Mutating a minibinder against a PAAR domain protein

The target is a zinc-binding Pro-Ala-Ala-Arg (PAAR) domain protein from Enterobacterales, involved in type VI secretion: MAAMGFYLRVGDLTTCGGKILTGDQTLSWYGVAGAREGDAVSCGQSPGTYKILGGTSDSWDEGRRLAGTLDSVSSCPCGARFIPSISDGYIKEDPAEEQAEKTQWLDLVTLHEKRAQREVDEKQRAEE

The starting design is a 64-residue minibinder: SLSFEEIIEIIYIAYKRNKKLGEELLKYYLKTGSIPPEKQEEMYKILKKYSIKLAMKLKEYIAQ

The predicted pose of the binder on its target:
């Protein structure tokens, strides 16, 4: 059964009263930077800076999975979850169906990367 | 001519080398009608797995 997840942004709150502190300024929804796994988050109960653990394989940004309500928690002692501020998000499929789709994507990407790399190389060489 | 899948890969490979180049190729192939409208949602899902920012450019260009 598919479930709806939501992307997260700087300033989004945690269930323990913390908030996301950092994100990618070049990735934004409605003027606010989006967050990824590994971005900084505060805790409402404990001092210090913690990290977003986990992300969705649905979407990637600069080599990091995007943070999402179904896939991310805070590394703080509370293990808090995130409260989304936007409705932009993703569908998380049944794990078995998701694995089959991912395997199919990997095979297709590998084949196409070989072909596309040749095309780009040929265009560059022709410009020399 | 290039297939749907080949176009996507060319865009992404170019994007990895130079993000502006990849974005301009995406815009170019959309404007020339090389991406059928019925395939655009599929393209969006593929691009998200490469780069959400590139996928969002697709949505921006389609909405124009």
């Amino acid at each position: 059964m598919a479930a709806m997840g939501f992307y997260l942004r700087v300033g989004d709150l945690t269930t323990c009263g913390g908030k996301i502190l950092t994100g990618d300024q070049t990735l934004s929804w409605y003027g606010v930077a989006g967050a990824r796994e590994g971005d900084a988050v505060s805790c409402g109960q404990s001092p210090g800076t913690y990290k977003i653990l986990g992300g969705t394989s649905d979407s990637w940004d600069e080599g990091r999975r995007l943070a999402g309500t179904l896939d991310s928690v805070s590394s703080c002692p509370c293990g808090a979850r995130f409260i989304p501020s936007i409705s932009d998000g993703y569908i998380k499929e049944d794990p078995a169906e998701e694995q089959a789709e991912k395997t199919q994507w990997l095979d297709l990407v590998t084949l196409h990367e070989k072909r596309a790399q040749r095309e780009v190389d040929e265009k560059q060489r022709a410009e020399e | 001519s290039l297939s749907f899948e080949e176009i996507i890969e060319i865009i992404y490979i170019a994007y990895k080398r130079n993000k502006k180049l990849g974005e301009e190729l995406l815009k170019y192939y959309l404007k020339t009608g090389s991406i059928p409208p019925e395939k655009q949602e599929e393209m969006y899902k593929i691009l998200k797995k490469y780069s959400i920012k590139l996928a969002m450019k697709l949505k921006e260009y389609i909405a124009q």

The site has two parts. One is a target helix running through W105, V109, H112, A116 and V120, met by the binder's first and third helices. The other is a patch of target loops, where acidic D24, D58, D61 and E62 lie beside hydrophobic L27, W29 and L66, met mainly by the binder's third and fourth helices.

All structures and binding changes here are computational predictions, unconfirmed by measurement. Each mutation is made on the working design, meaning the best one so far, and compared with it.

Q: Binder K53, in the fourth helix, forms salt bridges with target D24, D61 and E62, hydrogen bonds to T26 and rests against T26 and L27. Does K53V improve predicted binding?

A: No, it is a large predicted regression. The design has no reliable bound position, so its new contacts are unknown. Valine is short and uncharged, and probably leaves the acidic cluster without its partner.

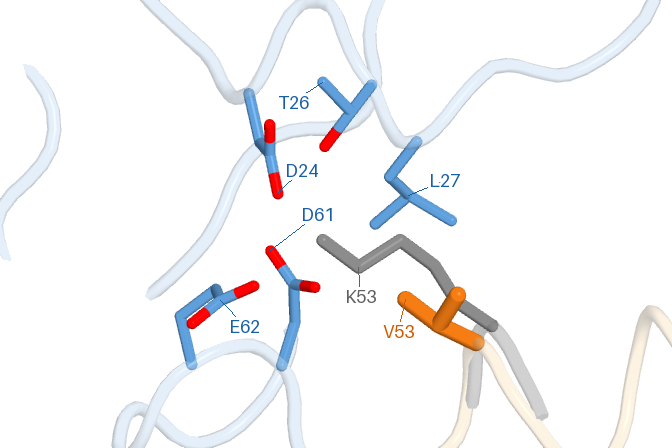
K53V laid onto the working design's pose near target D24, D61 and E62, with the old side chain gray, the new one orange and target residues blue. Here and below, any dashes link polar atoms that lie close in one sampled model; some don't hold up in repeat predictions, and the text doesn't count them.

Q: How would binding shift if the binder took on K53H, offering the same three acids a polar ring?

A: It would likely weaken a great deal, and the modelled complex becomes uncertain. Histidine can form hydrogen bonds, but it is shorter than lysine and mostly neutral at physiological pH, so it presumably cannot replace the salt bridges.

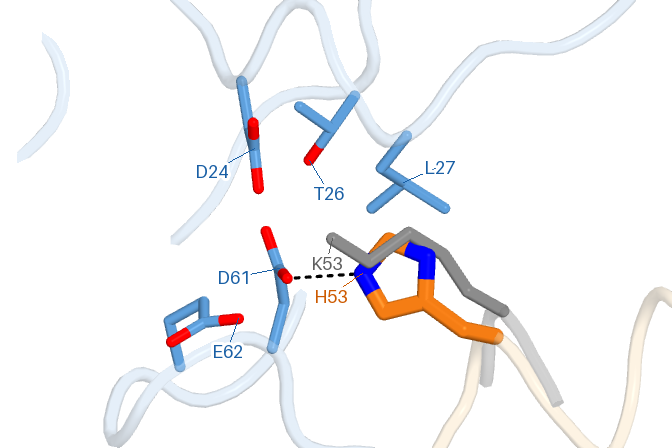
K53H beside target D24, T26, L27, D61 and E62.

Q: Next door, binder I52 nestles against target L27, S59, D61 and L66, while its backbone hydrogen bonds to that of W60. Would I52E be worth keeping?

A: No, predicted binding declines sharply, with no convincing docked arrangement. Glutamate would bring a negative charge between two leucines and close to target D61, probably trading hydrophobic contact for repulsion.

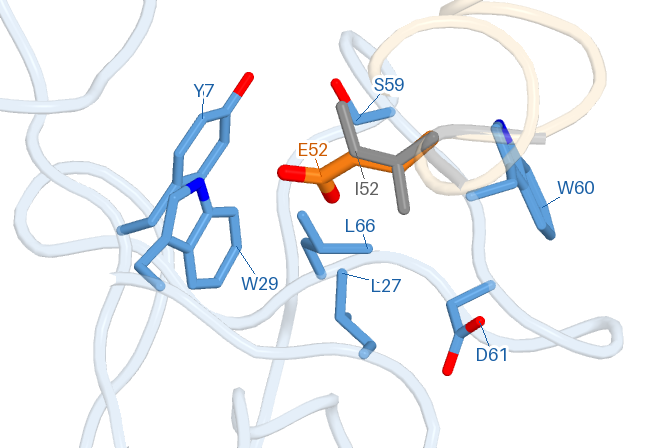
I52E laid onto the working design's pose among target L27, S59, W60, D61 and L66.

Q: Is K53Y, which swaps the binder's salt-bridging lysine for an aromatic ring with a hydroxyl, expected to increase affinity?

A: No, a large decrease is expected, and the binder cannot be placed with confidence. Tyrosine has reach and can donate a hydrogen bond. Like valine and neutral histidine, though, it lacks the positive charge this cluster seems to need.

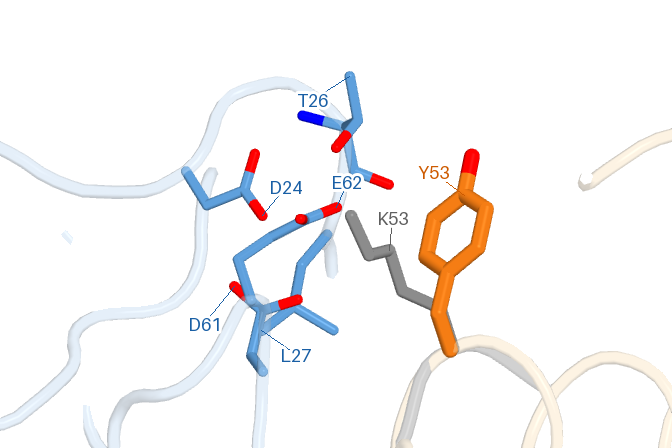
K53Y laid onto the working design's pose near target D24, T26, D61 and E62.

Q: Binder K16, in the first helix, only grazes target E113. Does the K16R design represent an improvement?

A: No, predicted binding is about the same, so the lysine stays. The arginine finds no lasting partner, although elsewhere binder Y50 gains contact with target W105. Exchanging one positive residue for another at the fringe of the interface probably puts little at stake.

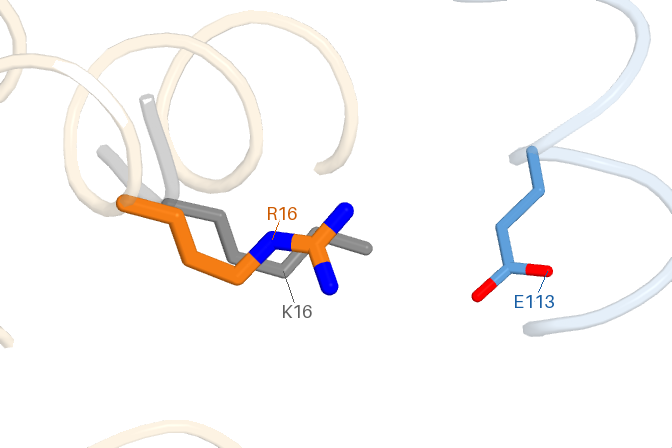
K16R with target E113.

Q: How would binding shift with I52R, which puts a positive side chain where the binder's isoleucine meets target L27, L66 and acidic D61?

A: It would likely weaken severely, and no trustworthy complex emerges. Both charges have now fared badly here, which suggests that the spot needs compact hydrophobic packing despite the acids around it.

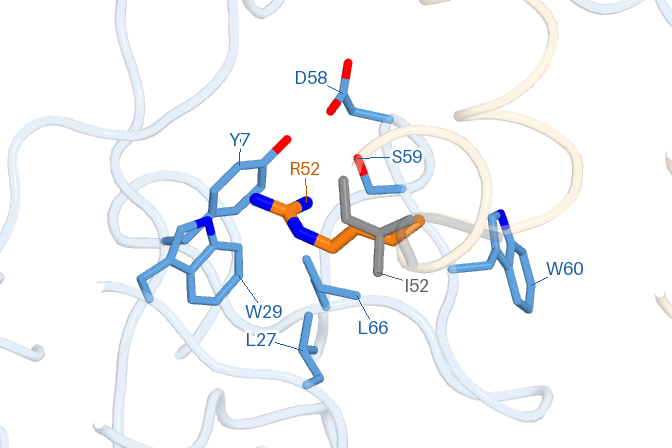
I52R laid onto the working design's pose among target L27, W29, S59, W60 and L66.

Q: Binder K48, in the third helix, forms a salt bridge with target D58, touches S59 and shares a backbone hydrogen bond with W60. If K48H were adopted, would it be worth keeping?

A: No, computed binding falls steeply and the binder's placement is unclear. Histidine could in principle keep the backbone bond, so the likelier cost is the charge and reach needed to pair with target D58.

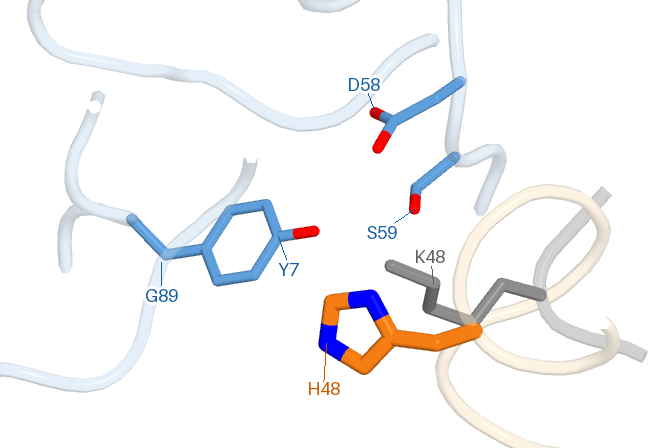
K48H near target Y7, D58 and S59.

Q: The neighboring binder residue, K49, lies against target W105. Is K49N expected to increase affinity?

A: No, a decrease is expected, though a smaller one than the earlier losses. The bound geometry is again uncertain. Lysine's long carbon chain can lie along a tryptophan ring, and short, polar asparagine may do this poorly. The starting sequence remains the working design.

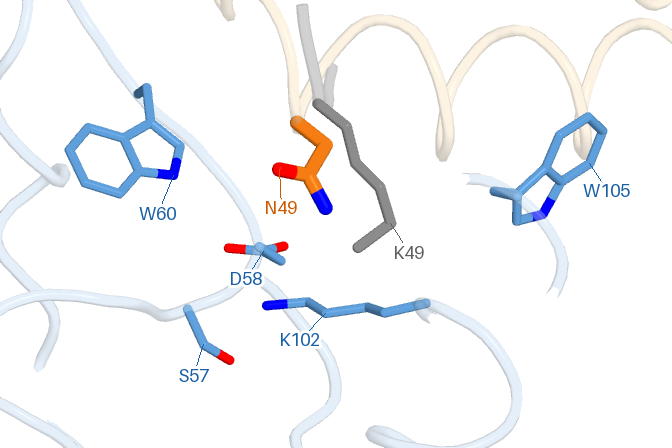
K49N near target S57, D58, W60 and W105.

Q: Binder E9, in the first helix, touches target H112 and hydrogen bonds to it. Does E9L represent an improvement?

A: Yes, predicted binding improves, and this becomes the working design. The leucine sits against target V109, H112 and A116, a largely nonpolar stretch that probably suits it better than a charged residue. Binder E6 takes over the hydrogen bond to H112, while binder I8 gains contact with target W105 and binder K49 loses it.

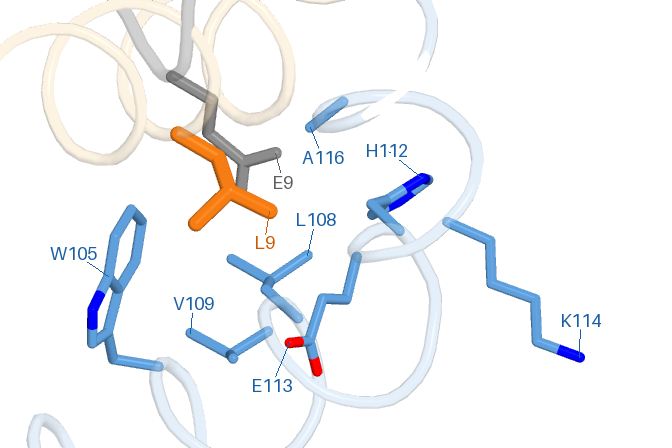
E9L facing target W105, L108, V109, H112 and A116.

Q: In this working design, binder Y50 in the third helix leans on target W105 and hydrogen bonds to it. How would binding shift with Y50R?

A: It would likely weaken greatly, so the tyrosine stays. There is no dependable complex to explain why, although losing the contact between two aromatic rings may be costly in this particular sequence.

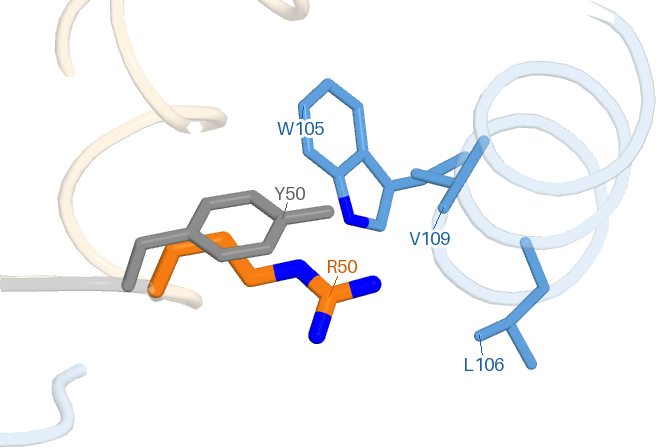
Y50R near target W105, L106 and V109.

Q: Binder L25, in the second helix, contacts target K123. Would L25F be worth keeping?

A: Yes, modelled binding improves, and L25F joins E9L in the working design. Phenylalanine keeps the K123 contact and also reaches target V120, so the larger ring probably covers this end of the helix better. The gain comes despite two lost contacts, binder E6 with target R115 and binder I10 with target V120.

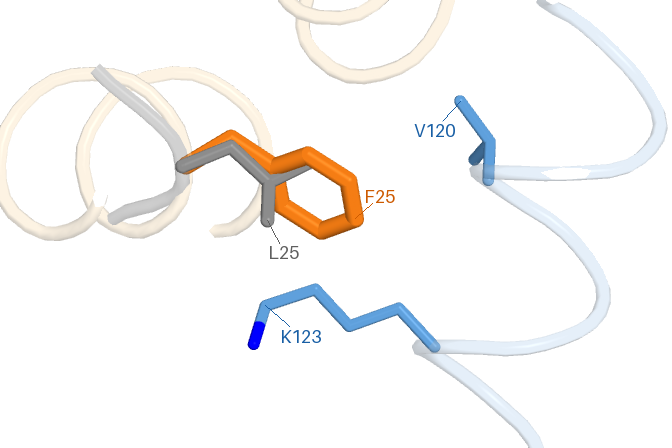
L25F with target V120 and K123.

Q: Binder Y50 still has its packing and hydrogen bond with target W105. With L25F in place, is Y50R expected to increase affinity?

A: Yes, this time an increase is expected, and Y50R is carried forward. Arginine stays against W105 and adds a salt bridge to target E101, a plausible source of the gain. Elsewhere, binder E6 regains target R115, binder L9 reaches target L108 and binder Y12 meets target W105.

Only L25F separates the two Y50R designs. It may steady the binder enough to accommodate arginine, but the contacts do not establish why the outcome reverses.

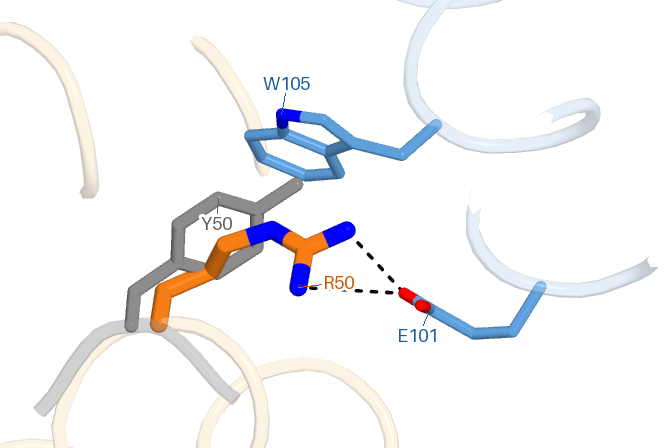
Y50R with target E101 and W105.

Q: Binder L9 is now surrounded by target W105, L108, V109, H112, E113 and A116. Does L9W improve on it?

A: No, the prediction is a large regression, with no well-defined binding mode. Leucine already appears to fill this space, and tryptophan's double ring probably pushes the helices apart. Size seems to matter here as well as hydrophobicity.

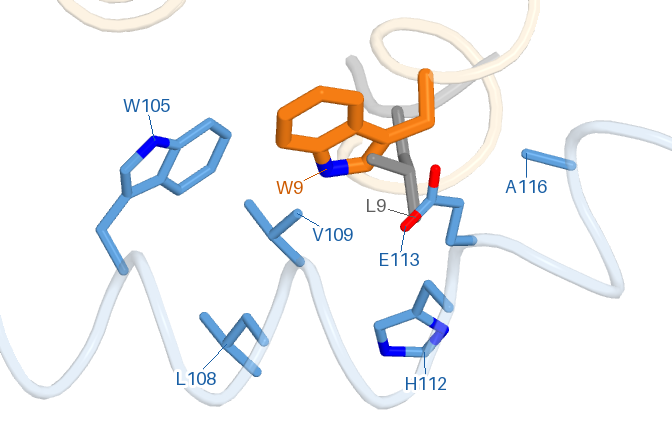
L9W among target W105, L108, V109, H112, E113 and A116.

Q: Binder E5, early in the first helix, touches target L108. How would binding shift with E5Y?

A: Predicted binding hardly shifts, and the working design keeps its glutamate. Tyrosine touches the same leucine and finds nothing new, which suggests a tolerant position. A close approach between like charges, binder E24 and target E127, disappears without evident benefit.

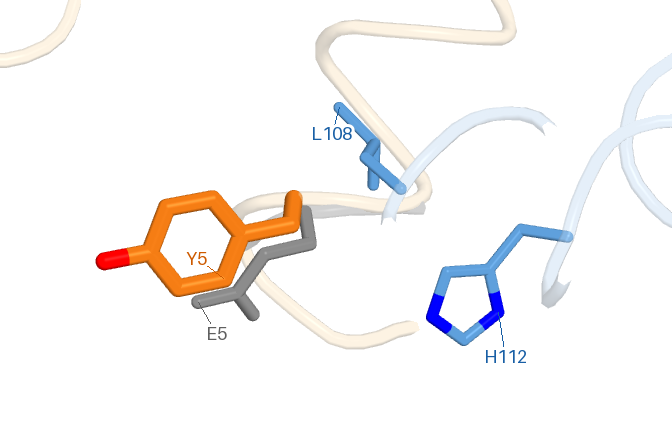
E5Y near target L108 and H112.

Q: Binder I10, also in the first helix, sits against target A116 and E119. If I10L were adopted, would it be worth keeping?

A: No, predicted binding drops sharply and the docking becomes unreliable. The two side chains are isomers, so shape is the natural suspect. Moving the branch point may disturb packing against the target or within the binder, but the contacts do not explain so large a loss.

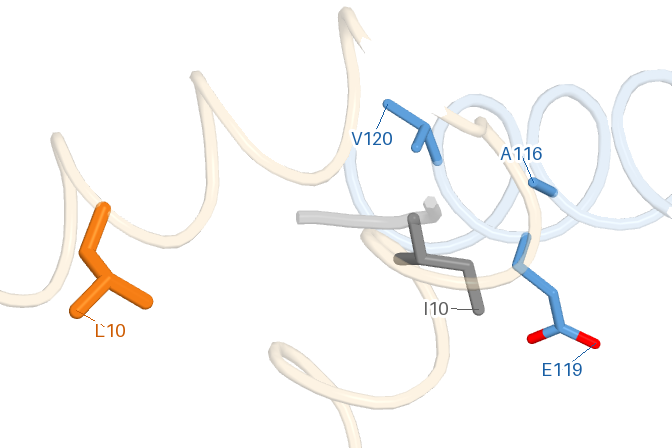
I10L laid onto the working design's pose near target A116, E119 and V120.

Q: Binder K53 still bridges target D24, D61 and E62. Is K53E expected to increase affinity?

A: No, a large decrease is expected, and the binder has no clear position on the target. Reversing the charge places an acid among three others, probably turning attraction into repulsion. The gains along the target helix apparently cannot make up for that.

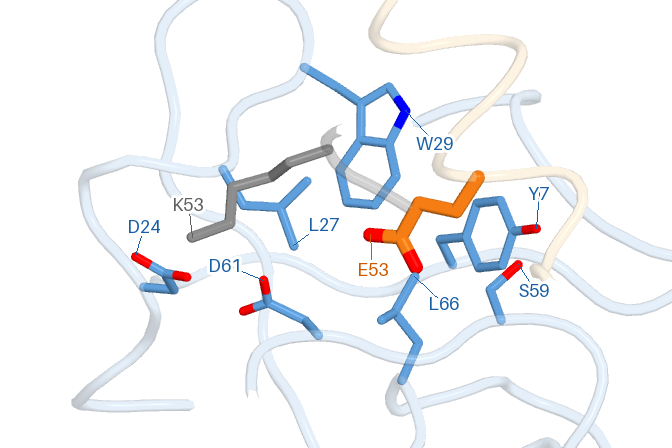
K53E laid onto the working design's pose near target D24, L27, W29 and D61.

Q: Binder I46, in the third helix, is another residue resting on target W105. Does I46A represent an improvement?

A: No, it is a major predicted regression that leaves the complex in doubt. Alanine's single methyl group probably falls short of the tryptophan, and the lost bulk may also loosen the binder's own packing.

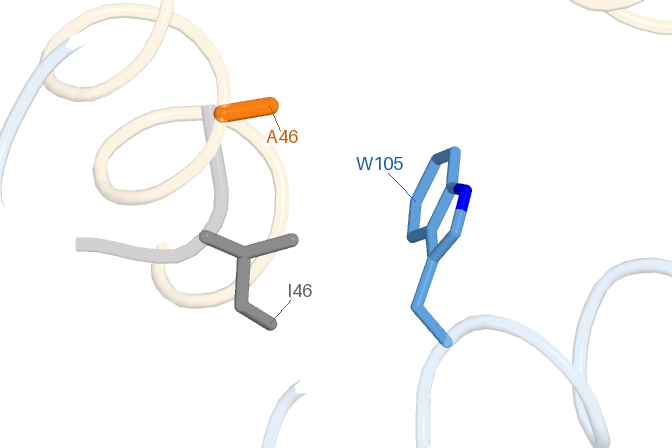
I46A with target W105.

The best design overall carries E9L, L25F and Y50R: SLSFEEIILIIYIAYKRNKKLGEEFLKYYLKTGSIPPEKQEEMYKILKKRSIKLAMKLKEYIAQ

It is predicted to bind far better than the starting design, and its interface is modelled with confidence.

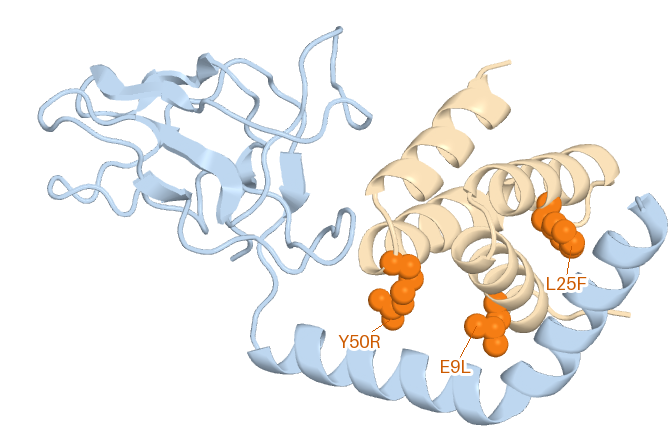
The final complex, with the target pale blue, the binder pale orange and the side chains changed by E9L, L25F and Y50R as orange spheres.

At the target's loops, the predictions favor long, positive side chains flanking a hydrophobic one. Binder K53 pairs with target D24, D61 and E62, binder K48 pairs with target D58, and binder I52 fits against target L27 and L66. They argue against giving up either lysine's charge, or putting a charge of either sign at binder position 52.

Along the target helix, they favor nonpolar side chains of well-matched size and shape. On the binder, that means leucine over glutamate or tryptophan at 9, isoleucine over leucine at 10, and phenylalanine at 25 to cover target V120 and K123. Binder positions 5 and 16 seem to matter less, judging by one mutation each.

Around target W105, the predictions favor substantial side chains, so shortening binder I46 or K49 is best avoided. Arginine at binder position 50 can lie on that ring while pairing with target E101, but it is favored only in the design that already has phenylalanine at 25.